# Reading an antibody interface on a Nocardia glyoxalase

The surface covered in this study is a patch of helices and neighbouring loops on a glyoxalase from Nocardia mangyaensis, where small and nonpolar side chains mix with charged ones. The binder is an antibody Fv with a heavy and a light chain. All structures and effects on binding are computed estimates, and none has been tested by experiment.

Target sequence, possibly one domain of the protein: MTDSVAPVPEGYHSITCFLAVPDGNAAIDFYTAVFGAKLLSRADLPDGQPAHAELLIGDSTLQLGMPIPDNNVRAPENWVHTSIVHYCPDVDAAIARAIAHGARSAEQPQTFVTGDRYGVVIDPFGHRWAVMTRVEDVSRDEADRRVAEWMRTQ

Starting antibody: VH: QVQLVQSGAEVKKPGSSVKVSCKASGGTYRFYYFGWVRQAPGQGLEWVGSVNAYTGDTNYARKFQGRVTITADKSSNIAYMELTSLRFEDTAVYYCARIEFIVKDLYDADGLSPTLVWGQGTTVTVSS VL: QSALTQPPSASGSPGQSVTISCTGTYNDVEDYVSVSWYQQHAGKVPKLMIFEANKRPSGVPDRFSGSKSGNTASLTVSGLQAEDEADYYCSSLELYNVYVVFGGGTKLTVL

Here is the predicted structure of the unmutated complex.
Amino acid sequence: MTDSVAPVPEGYHSITCFLAVPDGNAAIDFYTAVFGAKLLSRADLPDGQPAHAELLIGDSTLQLGMPIPDNNVRAPENWVHTSIVHYCPDVDAAIARAIAHGARSAEQPQTFVTGDRYGVVIDPFGHRWAVMTRVEDVSRDEADRRVAEWMRTQ
Amino acid sequence: QVQLVQSGAEVKKPGSSVKVSCKASGGTYRFYYFGWVRQAPGQGLEWVGSVNAYTGDTNYARKFQGRVTITADKSSNIAYMELTSLRFEDTAVYYCARIEFIVKDLYDADGLSPTLVWGQGTTVTVSS
Amino acid sequence: QSALTQPPSASGSPGQSVTISCTGTYNDVEDYVSVSWYQQHAGKVPKLMIFEANKRPSGVPDRFSGSKSGNTASLTVSGLQAEDEADYYCSSLELYNVYVVFGGGTKLTVL
Repeated sequence: MTDSVAPVPEGYHSITCFLAVPDGNAAIDFYTAVFGAKLLSRADLPDGQPAHAELLIGDSTLQLGMPIPDNNVRAPENWVHTSIVHYCPDVDAAIARAIAHGARSAEQPQTFVTGDRYGVVIDPFGHRWAVMTRVEDVSRDEADRRVAEWMRTQ
Repeated sequence: QVQLVQSGAEVKKPGSSVKVSCKASGGTYRFYYFGWVRQAPGQGLEWVGSVNAYTGDTNYARKFQGRVTITADKSSNIAYMELTSLRFEDTAVYYCARIEFIVKDLYDADGLSPTLVWGQGTTVTVSS
Repeated sequence: QSALTQPPSASGSPGQSVTISCTGTYNDVEDYVSVSWYQQHAGKVPKLMIFEANKRPSGVPDRFSGSKSGNTASLTVSGLQAEDEADYYCSSLELYNVYVVFGGGTKLTVL
């Protein structure tokens, strides 16, 4: 029998974000240029904007679409409740491309004691991205120790 | 190919204002900046400011803060630079530019080079 | 604010090589953005000659080359020709303010 259905489909992870954006076609273009996203699928509204689109960024999928007001899915306006963490090979290059495509820098890239080089942008659609590159492998215990020491010297 | 066409030459009196337009055509990307650069006679290139063509966000050089307004209409791909309270030293050629970033691969560690695709320039002459 | 310093003039005879320097200010910020070089003949729009410190756009002769070492970028024009007589500007971007910085320019004279 072939009626078995995998509850978590092959190629997906247990958590997948859906981003409401005010311009879905522009968002697909932005994430393609800035994060190397690959469009996997889309389902369009009559006006040609995506009701739903799925992108591959690195090893993870990201979903996006036009806002769904009746389901309380709206694009960010002023503040966000969520920060999307994106690990990539070169955070400085990714932040530079983001700014080149209209993102605003919220934090310039800097290396934290935990071994992550980290910068923050707000993309043109209002979403916050914490972009990171691991530049030093540090064990969890050593990272915790370094953070405690760093906090003491602030 | 991206092409930028600017409005024609202007002659203005001190204390007045000037508004220069710049139309971009031929590009396929929506995410870029219009920049404005001026060059007084016999002088070098001087940055005035920029506007993001998609978001409308602006950045102005400190020297021009308070006297310049740069706007963009993303539906028409036209940018405007307005300079107020004109002085004799504002006599210059005003170039618009599309800021292009030349990167050969996604994660080039050598950096990002802004290159400008230039308009033809608009001569603004301030005289009494 | 970053600044880029160029010599105000340079000269060479036909067939020789001339190098124009471009030195940044002593800022402690690591800048991801590299230097570009522009050539401007009198009354003309600037033309891109070098991007990413050492790369040439299509159509720029290979006698134009760029390099950088530390806080200094260099443009070298070898095999000087009369048509190379122009003003040369280096530029860079202050990334986080989207602010283009130009050097003061160098007038290259071919003797």

Residues are numbered sequentially along each chain, rather than by an antibody numbering scheme.

In the starting model, heavy R30 forms salt bridges with target D23 and D29, while heavy F31 and Y54 gather around target A26 and F125. Heavy Y33 meets target I99 and A100, and the third heavy-chain binding loop, CDR-H3, reaches along the same helix. Light L95 and Y96 also flank target I99. Each variant is made from the best design so far and compared with it.

## 1. Heavy Y33L

What happens when leucine replaces this CDR-H1 tyrosine?

Prediction: The variant is far less likely to bind, by the model. Heavy Y33 hydrogen-bonds to the backbone of target I99 and rests against A100. Leucine has neither a hydrogen-bonding group nor a flat ring, and either loss may matter. The model cannot place the variant reliably, so its contacts are unknown. The starting design stays.

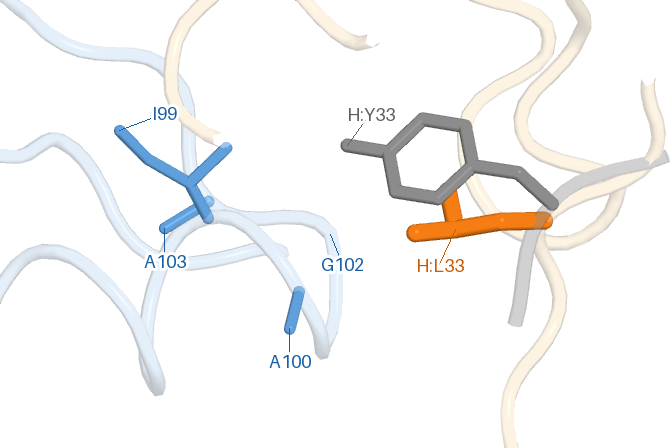
Heavy Y33L laid onto the earlier pose, with the old side chain in gray, the new one in orange and target I99, A100, G102 and A103 in blue. Here and below, any dashes link polar atoms that lie close in one sampled model; some don't hold up in repeat predictions, and the text doesn't count them.

## 2. Heavy Y33W + V103I

How does the design fare with larger side chains in both CDR-H1 and CDR-H3?

Prediction: It ranks better. Heavy W33 keeps the hydrogen bond to the target I99 backbone, also bonds to the A100 backbone, and lies against G102. Glycine leaves the main chain exposed, which may suit a broad ring. Heavy V103 has no lasting contact, whereas the longer isoleucine reaches target R97. Either substitution could be responsible, and both are carried forward.

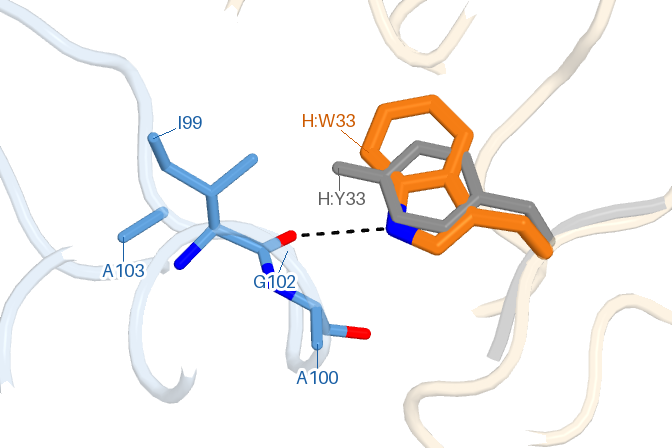
Heavy Y33W beside target I99, A100, G102 and A103.

## 3. Heavy L106Q

What follows from making this CDR-H3 side chain polar?

Prediction: Predicted affinity falls. Heavy L106 touches target F35, G36 and R97. Glutamine retains the G36 contact and a backbone hydrogen bond to R97, but loses the packing against F35 and R97, perhaps because an amide suits those surfaces less well. Heavy A109 gains target A93, while light Y32 loses it and heavy Y107 leaves target D90. Leucine is retained.

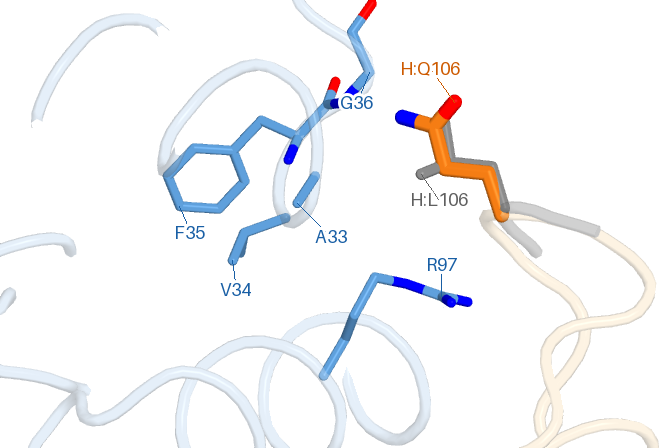
Heavy L106Q with target F35, G36, R97 and nearby residues.

## 4. Heavy Y54L + L106G

What is the effect of leucine in CDR-H2 together with glycine in CDR-H3?

Prediction: The variant ranks far lower. Heavy Y54 hydrogen-bonds to target D23 and covers A26, P124 and F125; leucine removes its hydroxyl and ring. Glycine removes the side chain that heavy L106 sets against target F35, G36 and R97, and may loosen the loop. No dependable pose emerges, and the two effects cannot be separated here. Neither substitution is kept.

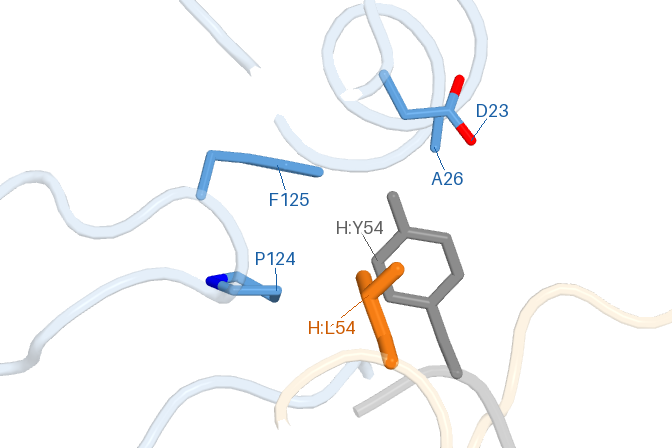
Heavy Y54L near target D23, A26, P124 and F125.

## 5. Heavy Y29S + L112I

How does a small serine in CDR-H1, combined with a leucine isomer in CDR-H3, affect the design?

Prediction: Predicted binding is improved. Heavy Y29 hydrogen-bonds to and leans on target H101, which serine only grazes, so that interaction appears dispensable. Heavy L112 touches target A96, and isoleucine extends the contact to A93. These alanines lie about a helical turn apart and offer a low, nonpolar surface that may fit the differently branched side chain. Neither substitution is tested alone, and both join the best design so far.

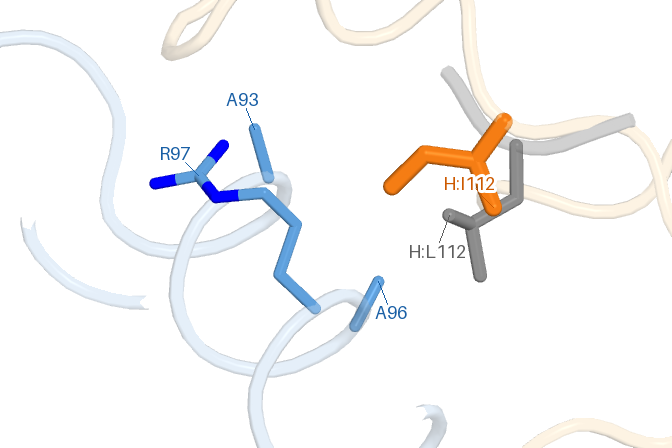
Heavy L112I beside target A93, A96 and R97.

## 6. Heavy F31R

What does a positive charge do in place of this CDR-H1 phenylalanine?

Prediction: Predicted affinity falls sharply. Heavy F31 sits among target A26, D29, F30, H101 and F125. Arginine might seem a partner for D29, but it holds no stable contact, suggesting that this site needs a hydrophobic ring. Heavy R30 and Y54 also lose their bonds to target D23. New contacts from heavy Y32 to target H101 and G102, and from heavy N52 to G102, do not compensate. Phenylalanine stays.

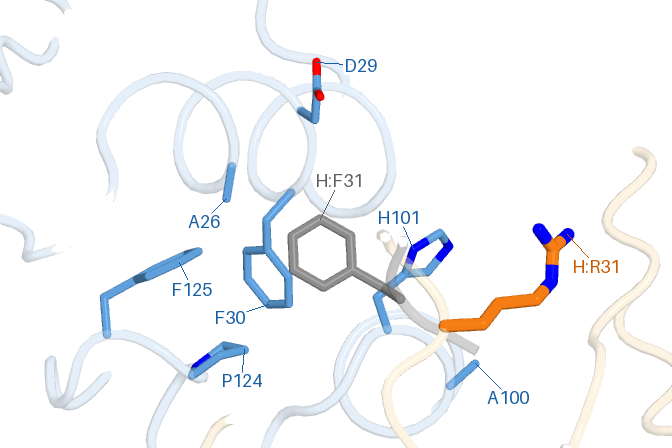
Heavy F31R among target A26, D29, F30, H101 and F125.

## 7. Heavy N52P

How does proline at this CDR-H2 position change the ranking?

Prediction: The variant ranks higher. Heavy N52 only brushes target H101 and G102, and proline just brushes G102. Meanwhile heavy Y54 loses its hydrogen bond to target D23, and heavy Y107 loses target C88 and D90. The contacts do not explain the gain, although proline's restricted backbone could help set the loop's shape. The substitution is carried forward.

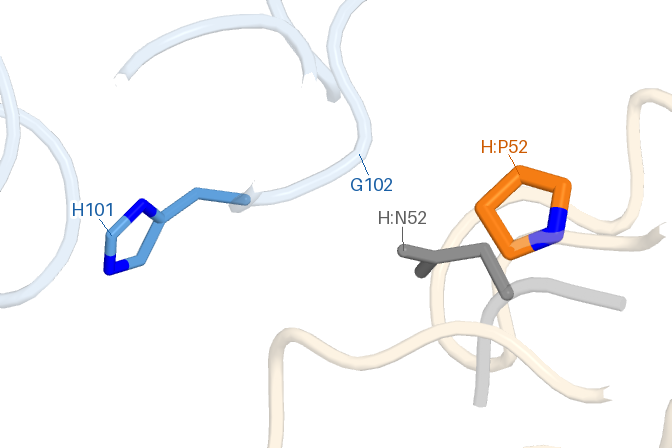
Heavy N52P near target H101 and G102.

## 8. Heavy Y107D

What happens when a short acid replaces this CDR-H3 tyrosine?

Prediction: Predicted binding is essentially unchanged. By now heavy Y107 touches only target P89, and aspartate makes no consistent contact. Tolerance of so different a side chain suggests that the position contributes little. The best design so far keeps its tyrosine.

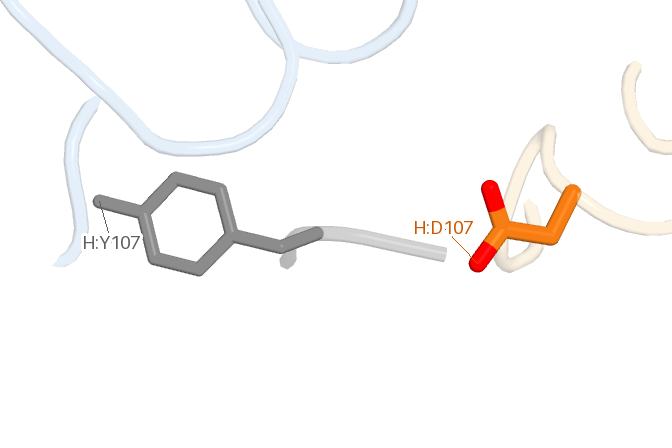
Heavy Y107D, with the old binder laid onto the new pose and no target residue close enough to draw.

## 9. Heavy Y54I

How does isoleucine compare with tyrosine in CDR-H2?

Prediction: The variant is less likely to bind, by the model. Isoleucine still meets target P124 and F125 but misses A26, and heavy F31 loses its own contact with target F125. The tyrosine's hydrogen bond to target D23 is already absent, so the likelier cost is the ring's reach and its support of neighbouring packing. Tyrosine is retained.

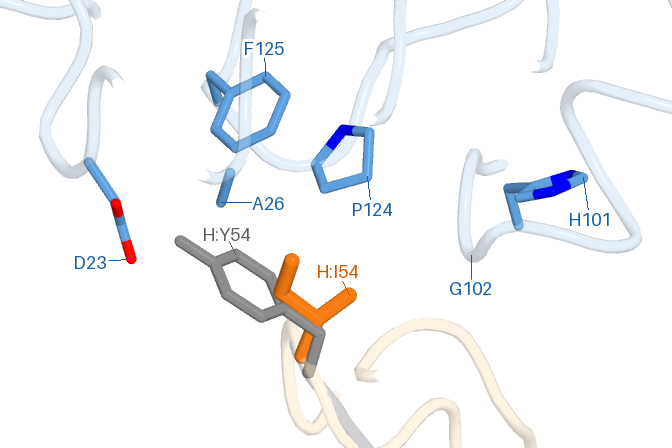
Heavy Y54I with target D23, A26, P124, F125 and their neighbours.

## 10. Heavy L106M + Y107H

What comes of placing methionine and histidine side by side in CDR-H3?

Prediction: The variant ranks about the same. Heavy L106 contacts target G36 and R97, with a backbone hydrogen bond to the latter, while methionine lies against D92 and A93 instead. Heavy H107 skims target D90 in place of the tyrosine's contact with P89. This stretch of the loop seems able to trade one set of contacts for another. Neither substitution is adopted.

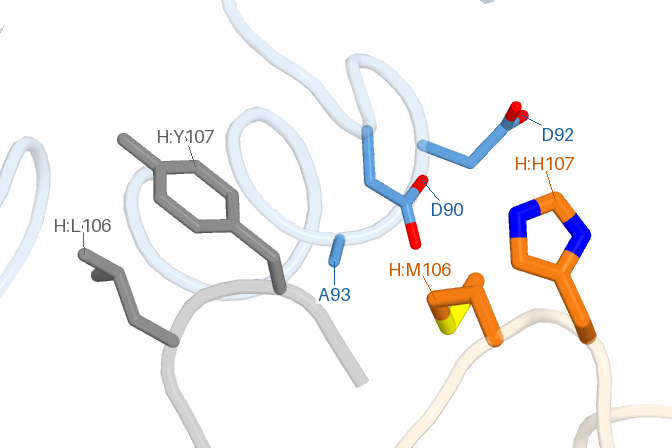
Heavy L106M + Y107H near target D90, D92 and A93, with the old binder laid onto the new pose.

## 11. Heavy P114A

What is the result of exchanging a CDR-H3 proline for alanine?

Prediction: Predicted affinity rises. Neither residue has a sustained contact with the target, so the effect is probably indirect. Heavy I103 now reaches target A93 and A96, and heavy W33 rests on A100. Heavy L106 gives up its packing and hydrogen bond with target R97, and light Y32 leaves D92. Removing proline's constraint may let the loop settle differently against the helix. This becomes the best design so far.

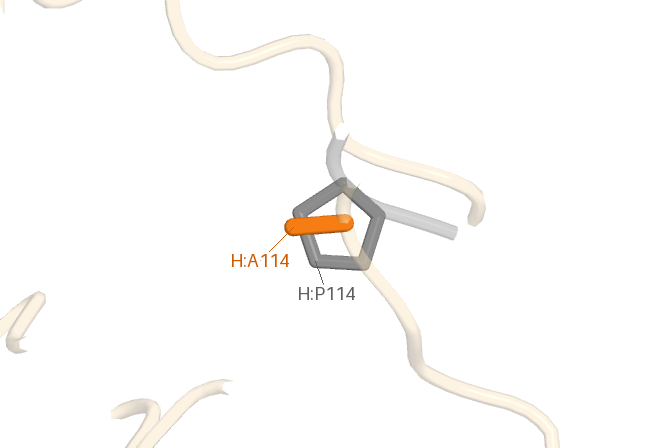
Heavy P114A, with no target residue near enough to be drawn.

## 12. Heavy W33Y

What happens if the original tyrosine returns to this CDR-H1 position?

Prediction: The variant ranks worse. Tyrosine keeps the hydrogen bond to the target I99 backbone and the contacts with A100 and G102, and even adds packing against I99. However, heavy I103 loses target A93 and A96. This single substitution shows a modelled preference for tryptophan in the current design, possibly because its larger ring helps position CDR-H3. Tryptophan stays.

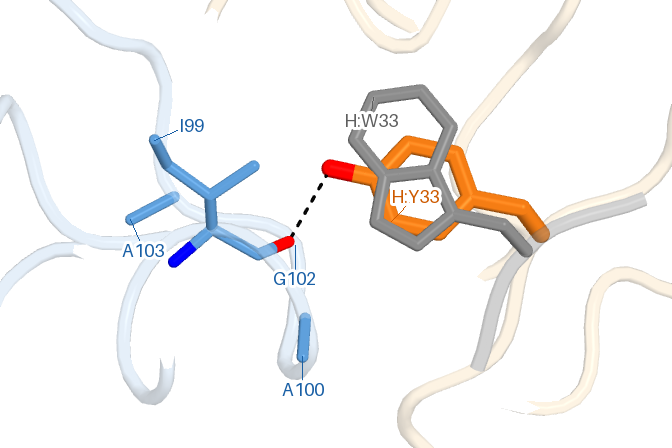
Heavy W33Y beside target I99, A100, G102 and A103.

## 13. Heavy Y54L

How does this CDR-H2 leucine fare on its own?

Prediction: Predicted binding is reduced. Like isoleucine, leucine keeps target P124 and F125 but loses A26, and heavy F31 again parts from target F125. Heavy W33 also loses target A100, and heavy I103 loses A93. The shared pattern suggests that hydrophobicity alone cannot replace the ring. The substitution is set aside.

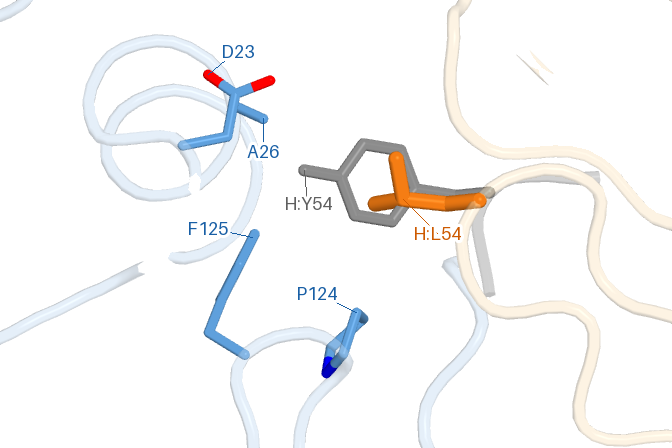
Heavy Y54L with target D23, A26, P124 and F125.

## 14. Heavy W33R

What does arginine do in place of the CDR-H1 tryptophan?

Prediction: The variant ranks much lower. Arginine hydrogen-bonds to the backbone of target I99 and A103 but lacks tryptophan's packing against A100 and G102. Elsewhere, heavy F31 trades target D29 for P124, heavy I103 trades target A93 for A100, heavy Y54 loses target A26, and heavy L106 regains its backbone bond to target R97. Hydrogen bonding without an aromatic face appears insufficient at position 33, and tryptophan remains.

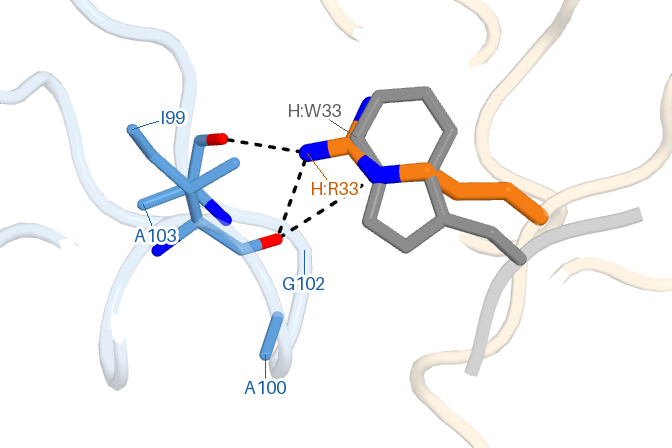
Heavy W33R near target I99, A100, G102 and A103.

## What this target wants from a binder

The best design overall is variant 11, carrying heavy Y29S + Y33W + N52P + V103I + L112I + P114A. It ranks far better than the start, and its interface is predicted with confidence.

Final antibody: VH: QVQLVQSGAEVKKPGSSVKVSCKASGGTSRFYWFGWVRQAPGQGLEWVGSVPAYTGDTNYARKFQGRVTITADKSSNIAYMELTSLRFEDTAVYYCARIEFIIKDLYDADGISATLVWGQGTTVTVSS VL: QSALTQPPSASGSPGQSVTISCTGTYNDVEDYVSVSWYQQHAGKVPKLMIFEANKRPSGVPDRFSGSKSGNTASLTVSGLQAEDEADYYCSSLELYNVYVVFGGGTKLTVL

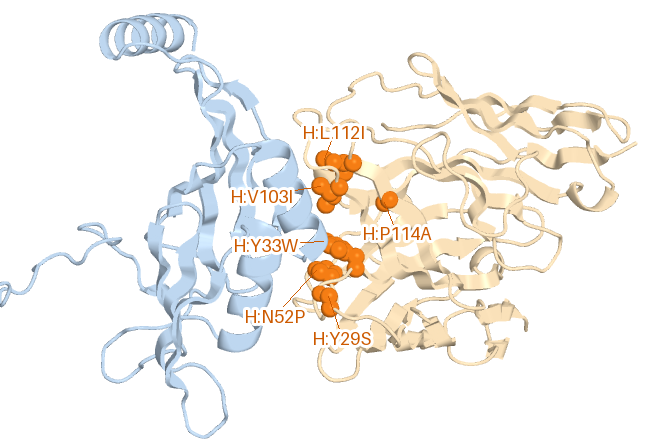
The whole final complex, with the target in pale blue, the binder in pale orange and side chains that differ from the start as orange spheres.

The predictions favor aromatic residues at three heavy-chain positions: F31 in the site around target A26, F30 and F125; Y54 spanning target A26, P124 and F125; and W33, combining a hydrogen bond to the target I99 backbone with packing over A100 and G102.

Along the target helix bearing A93 and A96, the favored design places isoleucines at heavy 103 and 112, though each arrives with another substitution. Heavy P52 and A114 are also preferred, probably through loop shape. Heavy R30's salt bridges to target D23 and D29 persist, as do contacts from heavy T55 and F101 and light L95 and Y96, but their importance is untested.

The predictions argue against arginine at heavy 31 or 33, leucine at heavy 33, leucine or isoleucine at heavy 54, and glutamine at heavy 106, while heavy 107 appears tolerant. Above all, they favor keeping the rings that cover the target's small residues and exposed backbone.